Side-chain swaps in an antibody Fv designed against a DUF2442 protein

The target was a bacterial DUF2442 domain-containing protein: MVYFVVRTEITNISNHGVWLLSNDRELFLSYDDFPWFRDAPVGKILKVEEPTPDHFYWPDLDVDIGIETIEHPERFPLKFK

Its site combined strands, loops and helices. The starting Fv was: VH: QVQLQQSDAELVKPGASVKISCKASGYNFNTNGIHWAKQKPEQGLEWIGYIDFITGEIKYNEKFKGKATLTADKSSSTAYMQLNSLTSEDSAVYFCKRHIPHHWGQGTTLTVSS VL: DIQMTQSPASLSVSVGETVTITCRASENIYNYLAWYQQKQGKSPQLLVYAASKLEDGVPSRFSGSGSGTQYSLKINSLQSEDFGSYYCQHHYTVFLTFGGGTRLEIK

Co-folded model of the target and the binder:
């Protein structure tokens, strides 16, 4: 049994958004709130890194998103358009 | 190619203020935050703070609250750090960097001298 | 805040030797640790991130290891261009903390 690494991965991509698993939490990124993922190639969406546990970086999209933004997108009026 | 181009060296008197700039190119400034760090001559690096351009939130090292003020101009892709009430202890090289660890500015040397 | 304790503060060594620099975190940082090299008058250059991932273009004589609170940078068969300063830095939170640095000098 291996418990030494907490992994971040994309678990689902649907017509409504992208699901991300991080530290045993599933996070949802709707295309309405996170438009960089709409029409992005699957290969670019799947390549995600954690520069810190509370930030996710997509190198092929050049987007660095904090977990607070994902959990509470309504709080951040400086969204992505 | 990603570049973080900082403003030129400053020589200032104690008690003054200075504003150091960090102009970004080659990446999406608006979706990538900026950290600032201080390095005194022949000493280590100290983290000053972080400004998040998606949210507009700013986080400071407690040691630098009141000393440093972080701002940005998204239209010019430029981050700024203002340092107030300068003393000789503020003489250092100041760096900006992206949140990802790969990209640093070239540094801005500040000399505070009477 | 997470404190980073780096040792040794300085080393005087010869070309061809093997060096190990260590960094201890005050709490578990789960391999969110970077190593930088800094030449005098220059900005830090990333060597290793995520404790053990070698940055593209960095020579394979550099390697990072560790877990939990204890991390190391190893430089095998030192070259003349490896002299300079080295820093660890956790990237476990946005509240970054650097180690005190290690100056690596030619003997």
């Amino acid at each position: 049994m291996v418990y030494f690494v907490v992994r971040t991965e994309i678990t689902n991509i649907s017509n409504h958004g992208v699901w991300l698993l991080s530290n045993d939490r599933e996070l949802f990124l709707s295309y309405d709130d996170f438009p960089w993922f709409r029409d992005a190639p699957v290969g670019k969406i799947l390549k995600v890194e954690e520069p810190t546990p509370d930030h996710f970086y997509w190198p092929d999209l050049d987007v660095d998103i904090g977990i607070e933004t994902i959990e509470h997108p309504e709080r951040f009026p400086l969204k992505f358009k | 190619q990603v570049q973080l181009q900082q403003s030129d060296a400053e020589l200032v008197k104690p008690g003054a203020s200075v504003k150091i700039s960090c102009k970004a190119s080659g990446y999406n400034f608006n979706t990538n935050g900026i950290h600032w760090a201080k390095q005194k001559p022949e000493q280590g690096l100290e983290w000053i703070g972080y400004i998040d351009f998606i949210t507009g939130e700013i986080k400071y090292n407690e040691k630098f609250k009141g000393k440093a003020t972080l701002t940005a101009d998204k239209s010019s892709s430029t981050a700024y750090m203002q340092l107030n009430s300068l003393t000789s202890e503020d003489s250092a090289v100041y760096f900006c960097k992206r949140h990802i660890p790969h990209h640093w500015g070239q540094g801005t040397t500040l000399t505070v001298s009477s | 805040d997470i404190q980073m304790t780096q040792s040794p503060a300085s080393l005087s060594v010869s070309v061809g030797e093997t060096v190990t620099i260590t960094c201890r975190a005050s709490e578990n940082i789960y391999n969110y640790l970077a190593w930088y090299q800094q030449k005098q008058g220059k900005s830090p250059q990333l060597l290793v991130y995520a404790a053990s991932k070698l940055e593209d273009g960095v020579p394979s004589r550099f390697s990072g290891s560790g877990s939990g609170t204890q991390y190391s940078l190893k430089i095998n068969s030192l070259q003349s261009e490896d002299f300079g300063s080295y820093y660890c830095q956790h990237h476990y939170t946005v509240f970054l903390t650097f180690g005190g640095g290690t100056r690596l000098e030619i003997k």

Target Asp62 and Asp64 lay on a strand, and Pro51, Thr52 and Pro53 in a loop preceding His55 and Tyr57. Numbering ran sequentially along each chain, without an antibody scheme. All structures and binding effects were computed, not measured.

The first mutant combined heavy-chain N32I and G56F. Asn32, in CDR-H1, had hydrogen-bonded to the side chain and backbone of target Asp62; Gly56, in CDR-H2, had no steady contact. Against the target, the pair made for a worse predicted binder. No reliable pose emerged. Isoleucine's lack of side-chain hydrogen bonding may have mattered, as may the bulk replacing glycine.

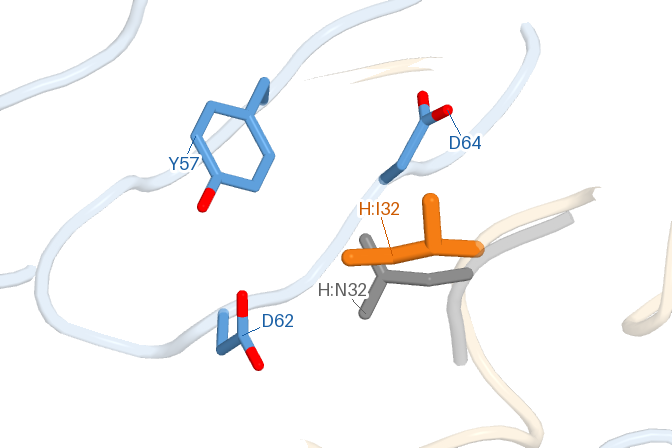
Heavy-chain N32I is shown with target Tyr57, Asp62 and Asp64, the old side chain gray, the new one orange and the target blue. These views use one predicted model apiece and draw its polar contacts as dashes; only those that persist from model to model count as bonds in the text.

Heavy-chain G56W, at the same glycine, came with light-chain Y92L, whose CDR-L3 tyrosine had rested on target Pro53. Once both were in the sequence, predicted affinity was lower. The complex could not be modelled confidently, and either swap could have been responsible. The starting design remained the incumbent.

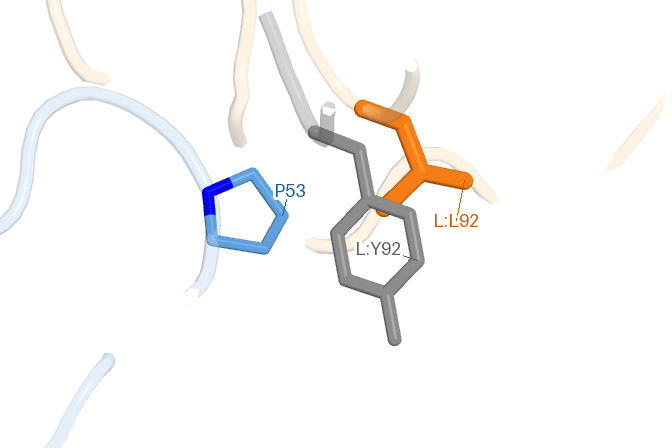
Light-chain Y92L is shown with target Pro53.

Heavy-chain T31I and N32S replaced two hydrogen-bond partners of target Asp62; Thr31 had also touched target Trp36 and paired with the Asp64 backbone. If both were made, the Fv was expected to bind better, and this mutant became the incumbent. The pose shifted: Ser32 hydrogen-bonded to target Asp64, which Ile31 only grazed. Heavy-chain His102 reached target Tyr57, and light-chain Tyr32 and Tyr49 reached target Pro51 and Glu49, respectively. A short polar side chain may have suited the acidic strand, though neither swap was tested alone.

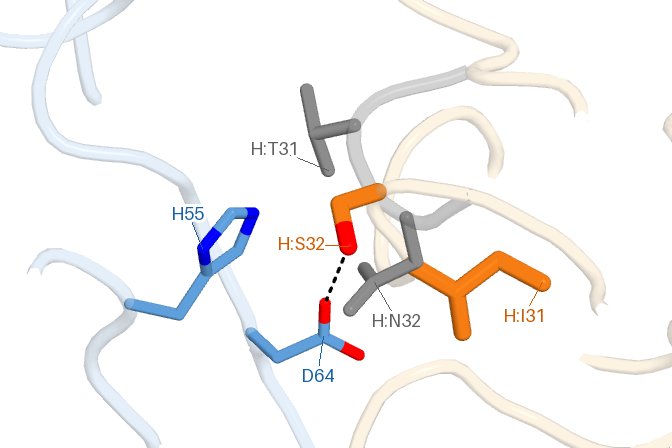
Heavy-chain N32S and T31I are shown with target His55 and Asp64, the old binder laid onto the new pose.

Heavy-chain Y50R replaced a CDR-H2 tyrosine that had brushed target His55. The computed verdict was an impaired binder. No dependable pose was found, and so slight a contact did not explain the loss.

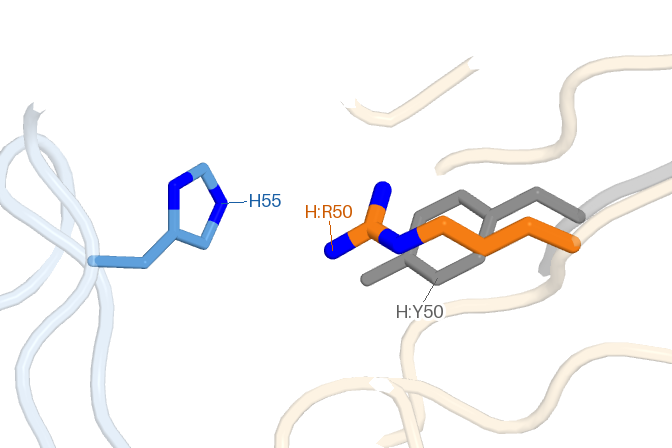
Heavy-chain Y50R is shown with target His55.

Heavy-chain S32F put a ring in place of the serine bonded to target Asp64. With this swap, predicted binding weakened sharply. The pose was uncertain, but phenylalanine lacked the hydroxyl and probably crowded the strand.

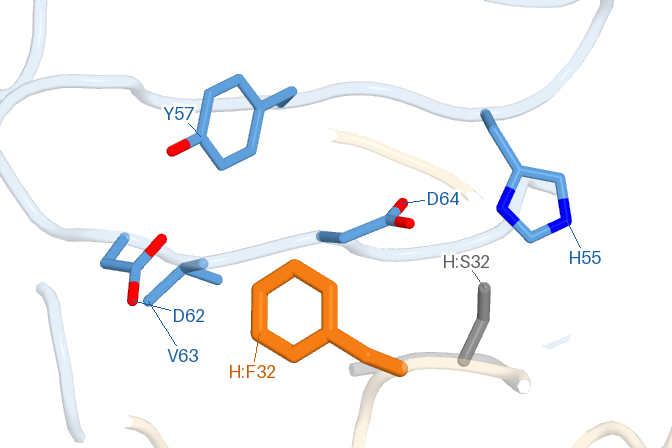
Heavy-chain S32F is shown with target His55, Tyr57 and Asp62 through Asp64.

Light-chain Y32Q changed the CDR-L1 tyrosine lying against target Val6, Pro51, Thr52 and Pro53. It made for a far worse predicted binder, with no trustworthy pose. Flexible, polar glutamine was presumably a poor substitute for a flat ring against the prolines.

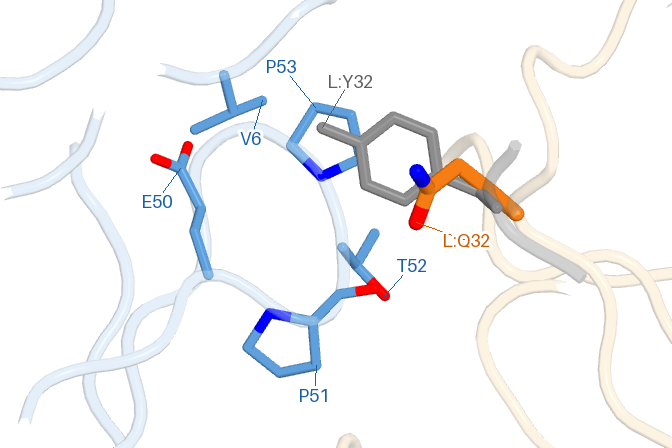
Light-chain Y32Q is shown with target Val6 and Glu50 through Pro53.

Heavy-chain I54M and R98Y came together. Ile54, in CDR-H2, had touched target Phe76, while Arg98, in CDR-H3, had formed salt bridges with target Asp62 and Asp64. Once both were introduced, computed affinity was lower. The Fv could not be placed reliably. Loss of the positive charge was a plausible cause, although methionine may have contributed.

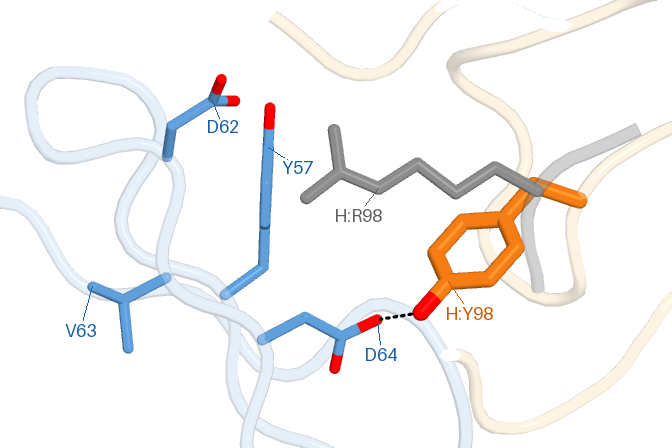
Heavy-chain R98Y is shown with target Tyr57 and Asp62 through Asp64.

Heavy-chain Y27I altered a CDR-H1 residue without steady target contact. If this swap was made, the Fv was predicted to bind better, and it was carried forward. Ile27 made no steady contact either, but heavy-chain Phe29 now met target Asp62, while heavy-chain Asn30 paired with that residue's backbone and touched target Val63. The benefit was probably indirect, through a resettling of the loop along the strand.

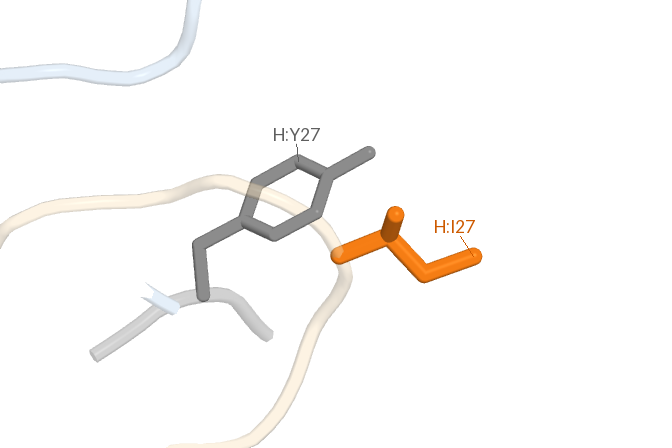
Heavy-chain Y27I is shown with the old binder laid onto the new pose and no target residue close enough to draw.

Heavy-chain F29T, S32N and H99G were combined. Phe29 had contacted target Asp62, Ser32 had bonded to target Asp64, and His99, in CDR-H3, had bonded to target Thr52 and leaned on His55. With these swaps, modelled binding weakened greatly. Thr29 and Gly99 held no steady contacts, Asn32 touched target Ile65 instead, and heavy-chain Asn30 lost its backbone pairing. New contacts from heavy-chain Thr55 and Pro101 to target Glu68 and Tyr57 apparently could not offset losses in two loops.

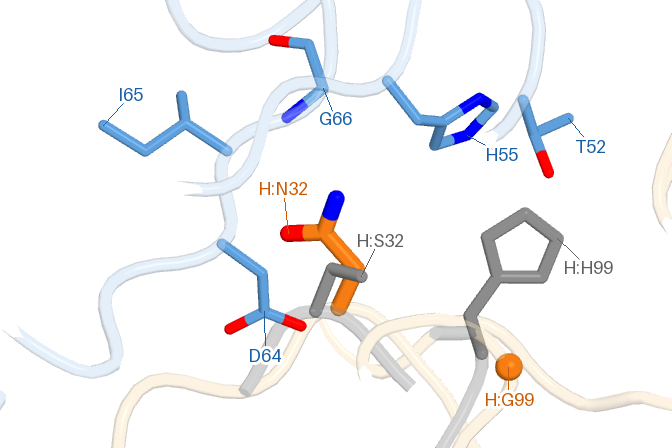
Heavy-chain S32N and H99G are shown with target Thr52, His55 and Asp64 through Gly66.

Another mutant carried heavy-chain N28D, R98Y and H103W. Arg98 had bridged both target aspartates; Asn28 had skimmed target Trp36, Leu61 and Val63, and His103 target Tyr57 and Asp62. The predicted verdict was a severely impaired binder. In a shifted pose, Tyr98 hydrogen-bonded to target Asp64, Trp103 lay on target Tyr57, and Asp28 made only glancing contacts. Heavy-chain Val2 and Phe29 left target Asp62. Removing a positive charge and adding a negative one near the acidic strand was the likely problem.

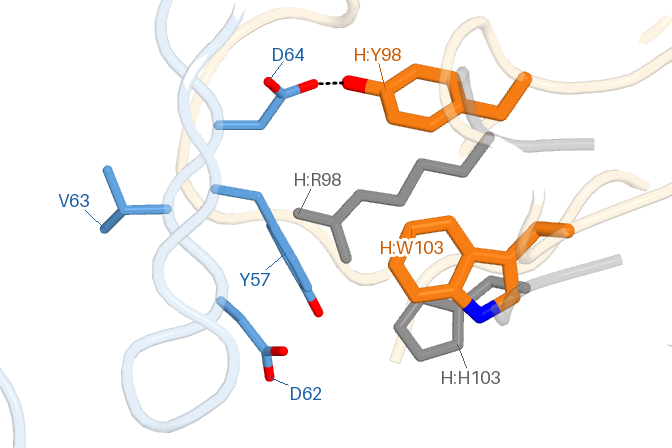
Heavy-chain R98Y and H103W are shown with target Tyr57 and Asp62 through Asp64.

Light-chain Y30N replaced a CDR-L1 tyrosine that had just reached target Phe4. Against the target, it made for a much worse modelled binder. Asn30 contacted Phe4 more fully, but heavy-chain Phe29 and Asn30 lost contacts with target Asp62. Local contacts did not explain the drop; the tyrosine may have helped position the Fv.

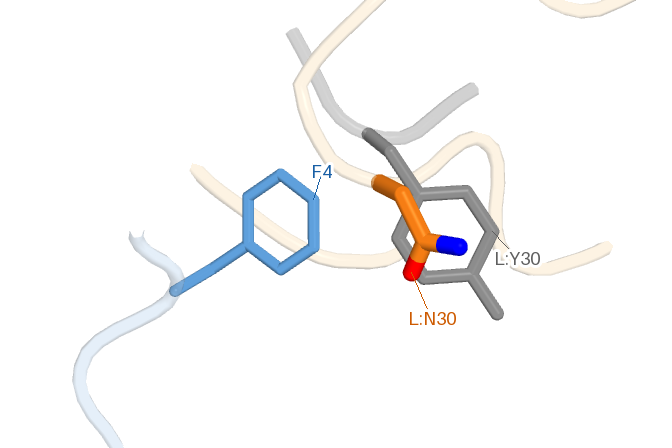
Light-chain Y30N is shown with target Phe4.

Heavy-chain R98S changed only the arginine, which had held both target aspartates and the Asp62 backbone. Once serine was in place, predicted affinity was far lower. Ser98 had no steady contact, and CDR-H1 traded contacts with target Asp62 and Val63 for others with Trp36 and Ile65. The salt bridges appeared to anchor this part of the interface.

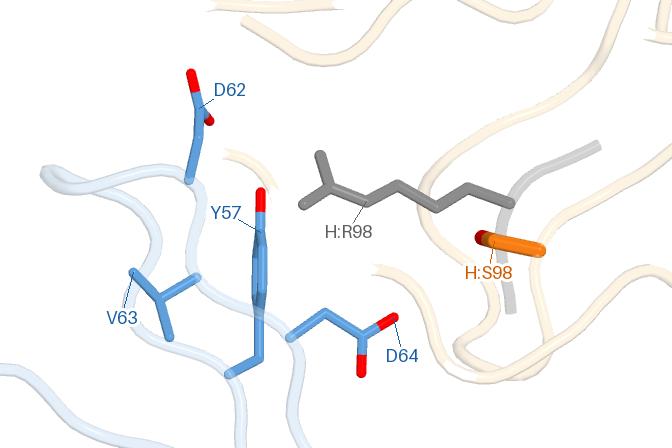
Heavy-chain R98S is shown with target Tyr57 and Asp62 through Asp64.

Light-chain H91S replaced a CDR-L3 histidine hydrogen-bonded to the backbone of target Pro51. If it was made, the Fv was expected to bind better, and the mutant became the incumbent. Ser91 gave up that bond and sat against target Thr52. The smaller residue may have fitted the loop more comfortably, although the contacts alone did not account for the gain.

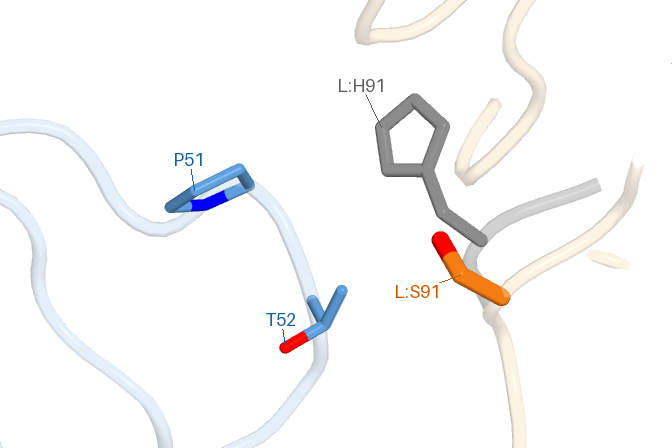
Light-chain H91S is shown with target Pro51 and Thr52.

Heavy-chain F29Y, N30A and H99I came together. Phe29 had touched target Asp62; Asn30 had contacted target Trp36 and Val63 and the backbones of both aspartates; His99 had hydrogen-bonded to target Thr52 and His55. The computed verdict was an improved binder, and all three were kept. Tyr29 nestled among target Trp36, Leu61, Val63 and Phe80, Ala30 retained backbone pairing with target Asp64, and Ile99 covered target Thr52, His55 and Asp64. Heavy-chain Ser32 also paired with that aspartate's backbone, heavy-chain Ile54 reached target Thr69, and light-chain Ser91 bonded to the target Pro51 backbone. Better hydrophobic packing probably helped, but no single swap could be credited.

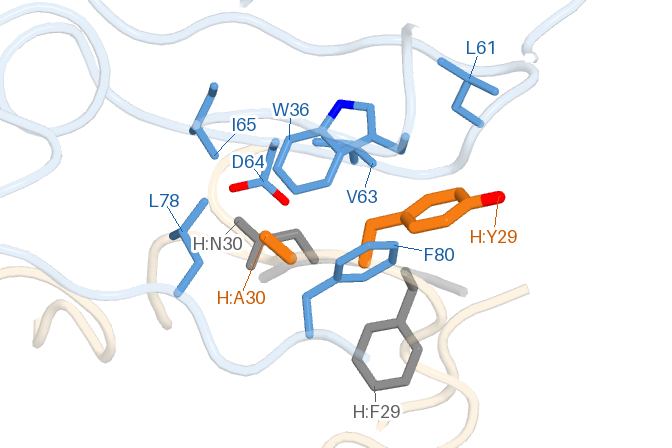
Heavy-chain N30A and F29Y are shown with target residues including Trp36, Leu61, Val63, Asp64 and Phe80.

Heavy-chain R98K substituted lysine for the arginine bridging target Asp62 and Asp64. With this swap, predicted binding weakened markedly. Lys98 paired with Asp64 alone, and heavy-chain Tyr29 lost target Phe80. Charge alone seemed insufficient: arginine's broad guanidinium group could probably span two carboxylates where lysine's single amine did not.

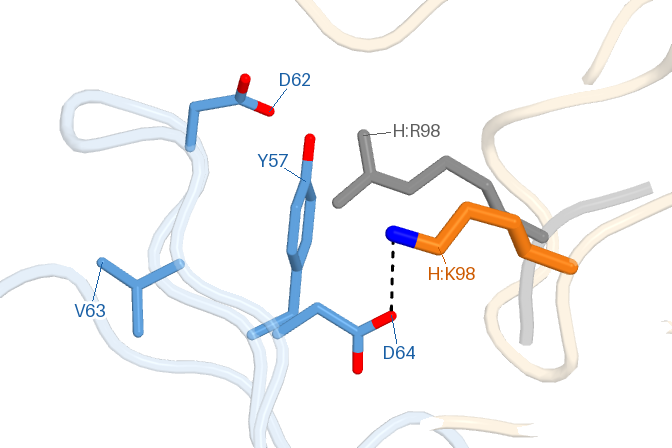
Heavy-chain R98K is shown with target Tyr57 and Asp62 through Asp64.

Heavy-chain I100V shortened a CDR-H3 residue resting on target Pro51 and Tyr57. It made for an essentially unchanged predicted binder, so the incumbent stayed. Val100 kept both contacts, suggesting that the extra carbon contributed little.

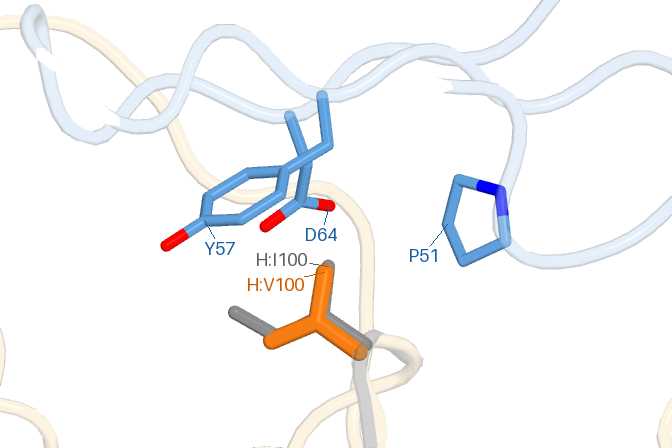
Heavy-chain I100V is shown with target Pro51, Tyr57 and Asp64.

The best design carried heavy-chain Y27I, F29Y, N30A, T31I, N32S and H99I with light-chain H91S. Its interface was confidently modelled, and it was predicted to bind far better than the start. Its sequence was: VH: QVQLQQSDAELVKPGASVKISCKASGINYAISGIHWAKQKPEQGLEWIGYIDFITGEIKYNEKFKGKATLTADKSSSTAYMQLNSLTSEDSAVYFCKRIIPHHWGQGTTLTVSS VL: DIQMTQSPASLSVSVGETVTITCRASENIYNYLAWYQQKQGKSPQLLVYAASKLEDGVPSRFSGSGSGTQYSLKINSLQSEDFGSYYCQHSYTVFLTFGGGTRLEIK

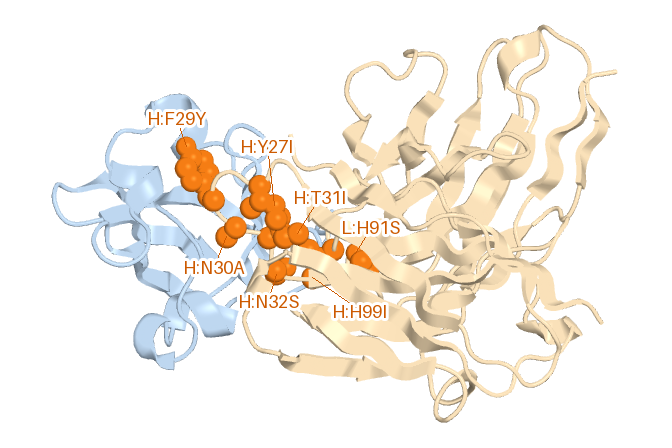
The final complex is shown with the target pale blue, the binder pale orange and the changed side chains as orange spheres.

Overall, the predictions favored an arginine at heavy-chain position 98 spanning target Asp62 and Asp64, with small residues at heavy-chain positions 30 and 32 pairing with that strand's backbone. Around this polar center, they favored aromatic or aliphatic heavy-chain residues: Tyr29 in the patch around target Trp36, Ile54 on target Phe76, Ile99 on target His55, and isoleucine or valine at position 100 on target Pro51 and Tyr57. The target's proline-containing loop was best served by light-chain Tyr32 and a small Ser91, with Tyr92 alongside. The predictions disfavored every tested replacement of heavy-chain Arg98, even lysine, as well as bulk at heavy-chain position 32, arginine at heavy-chain position 50, and amides in place of light-chain Tyr30 or Tyr32. Large rings at heavy-chain position 56 were also suspect, though never tested alone.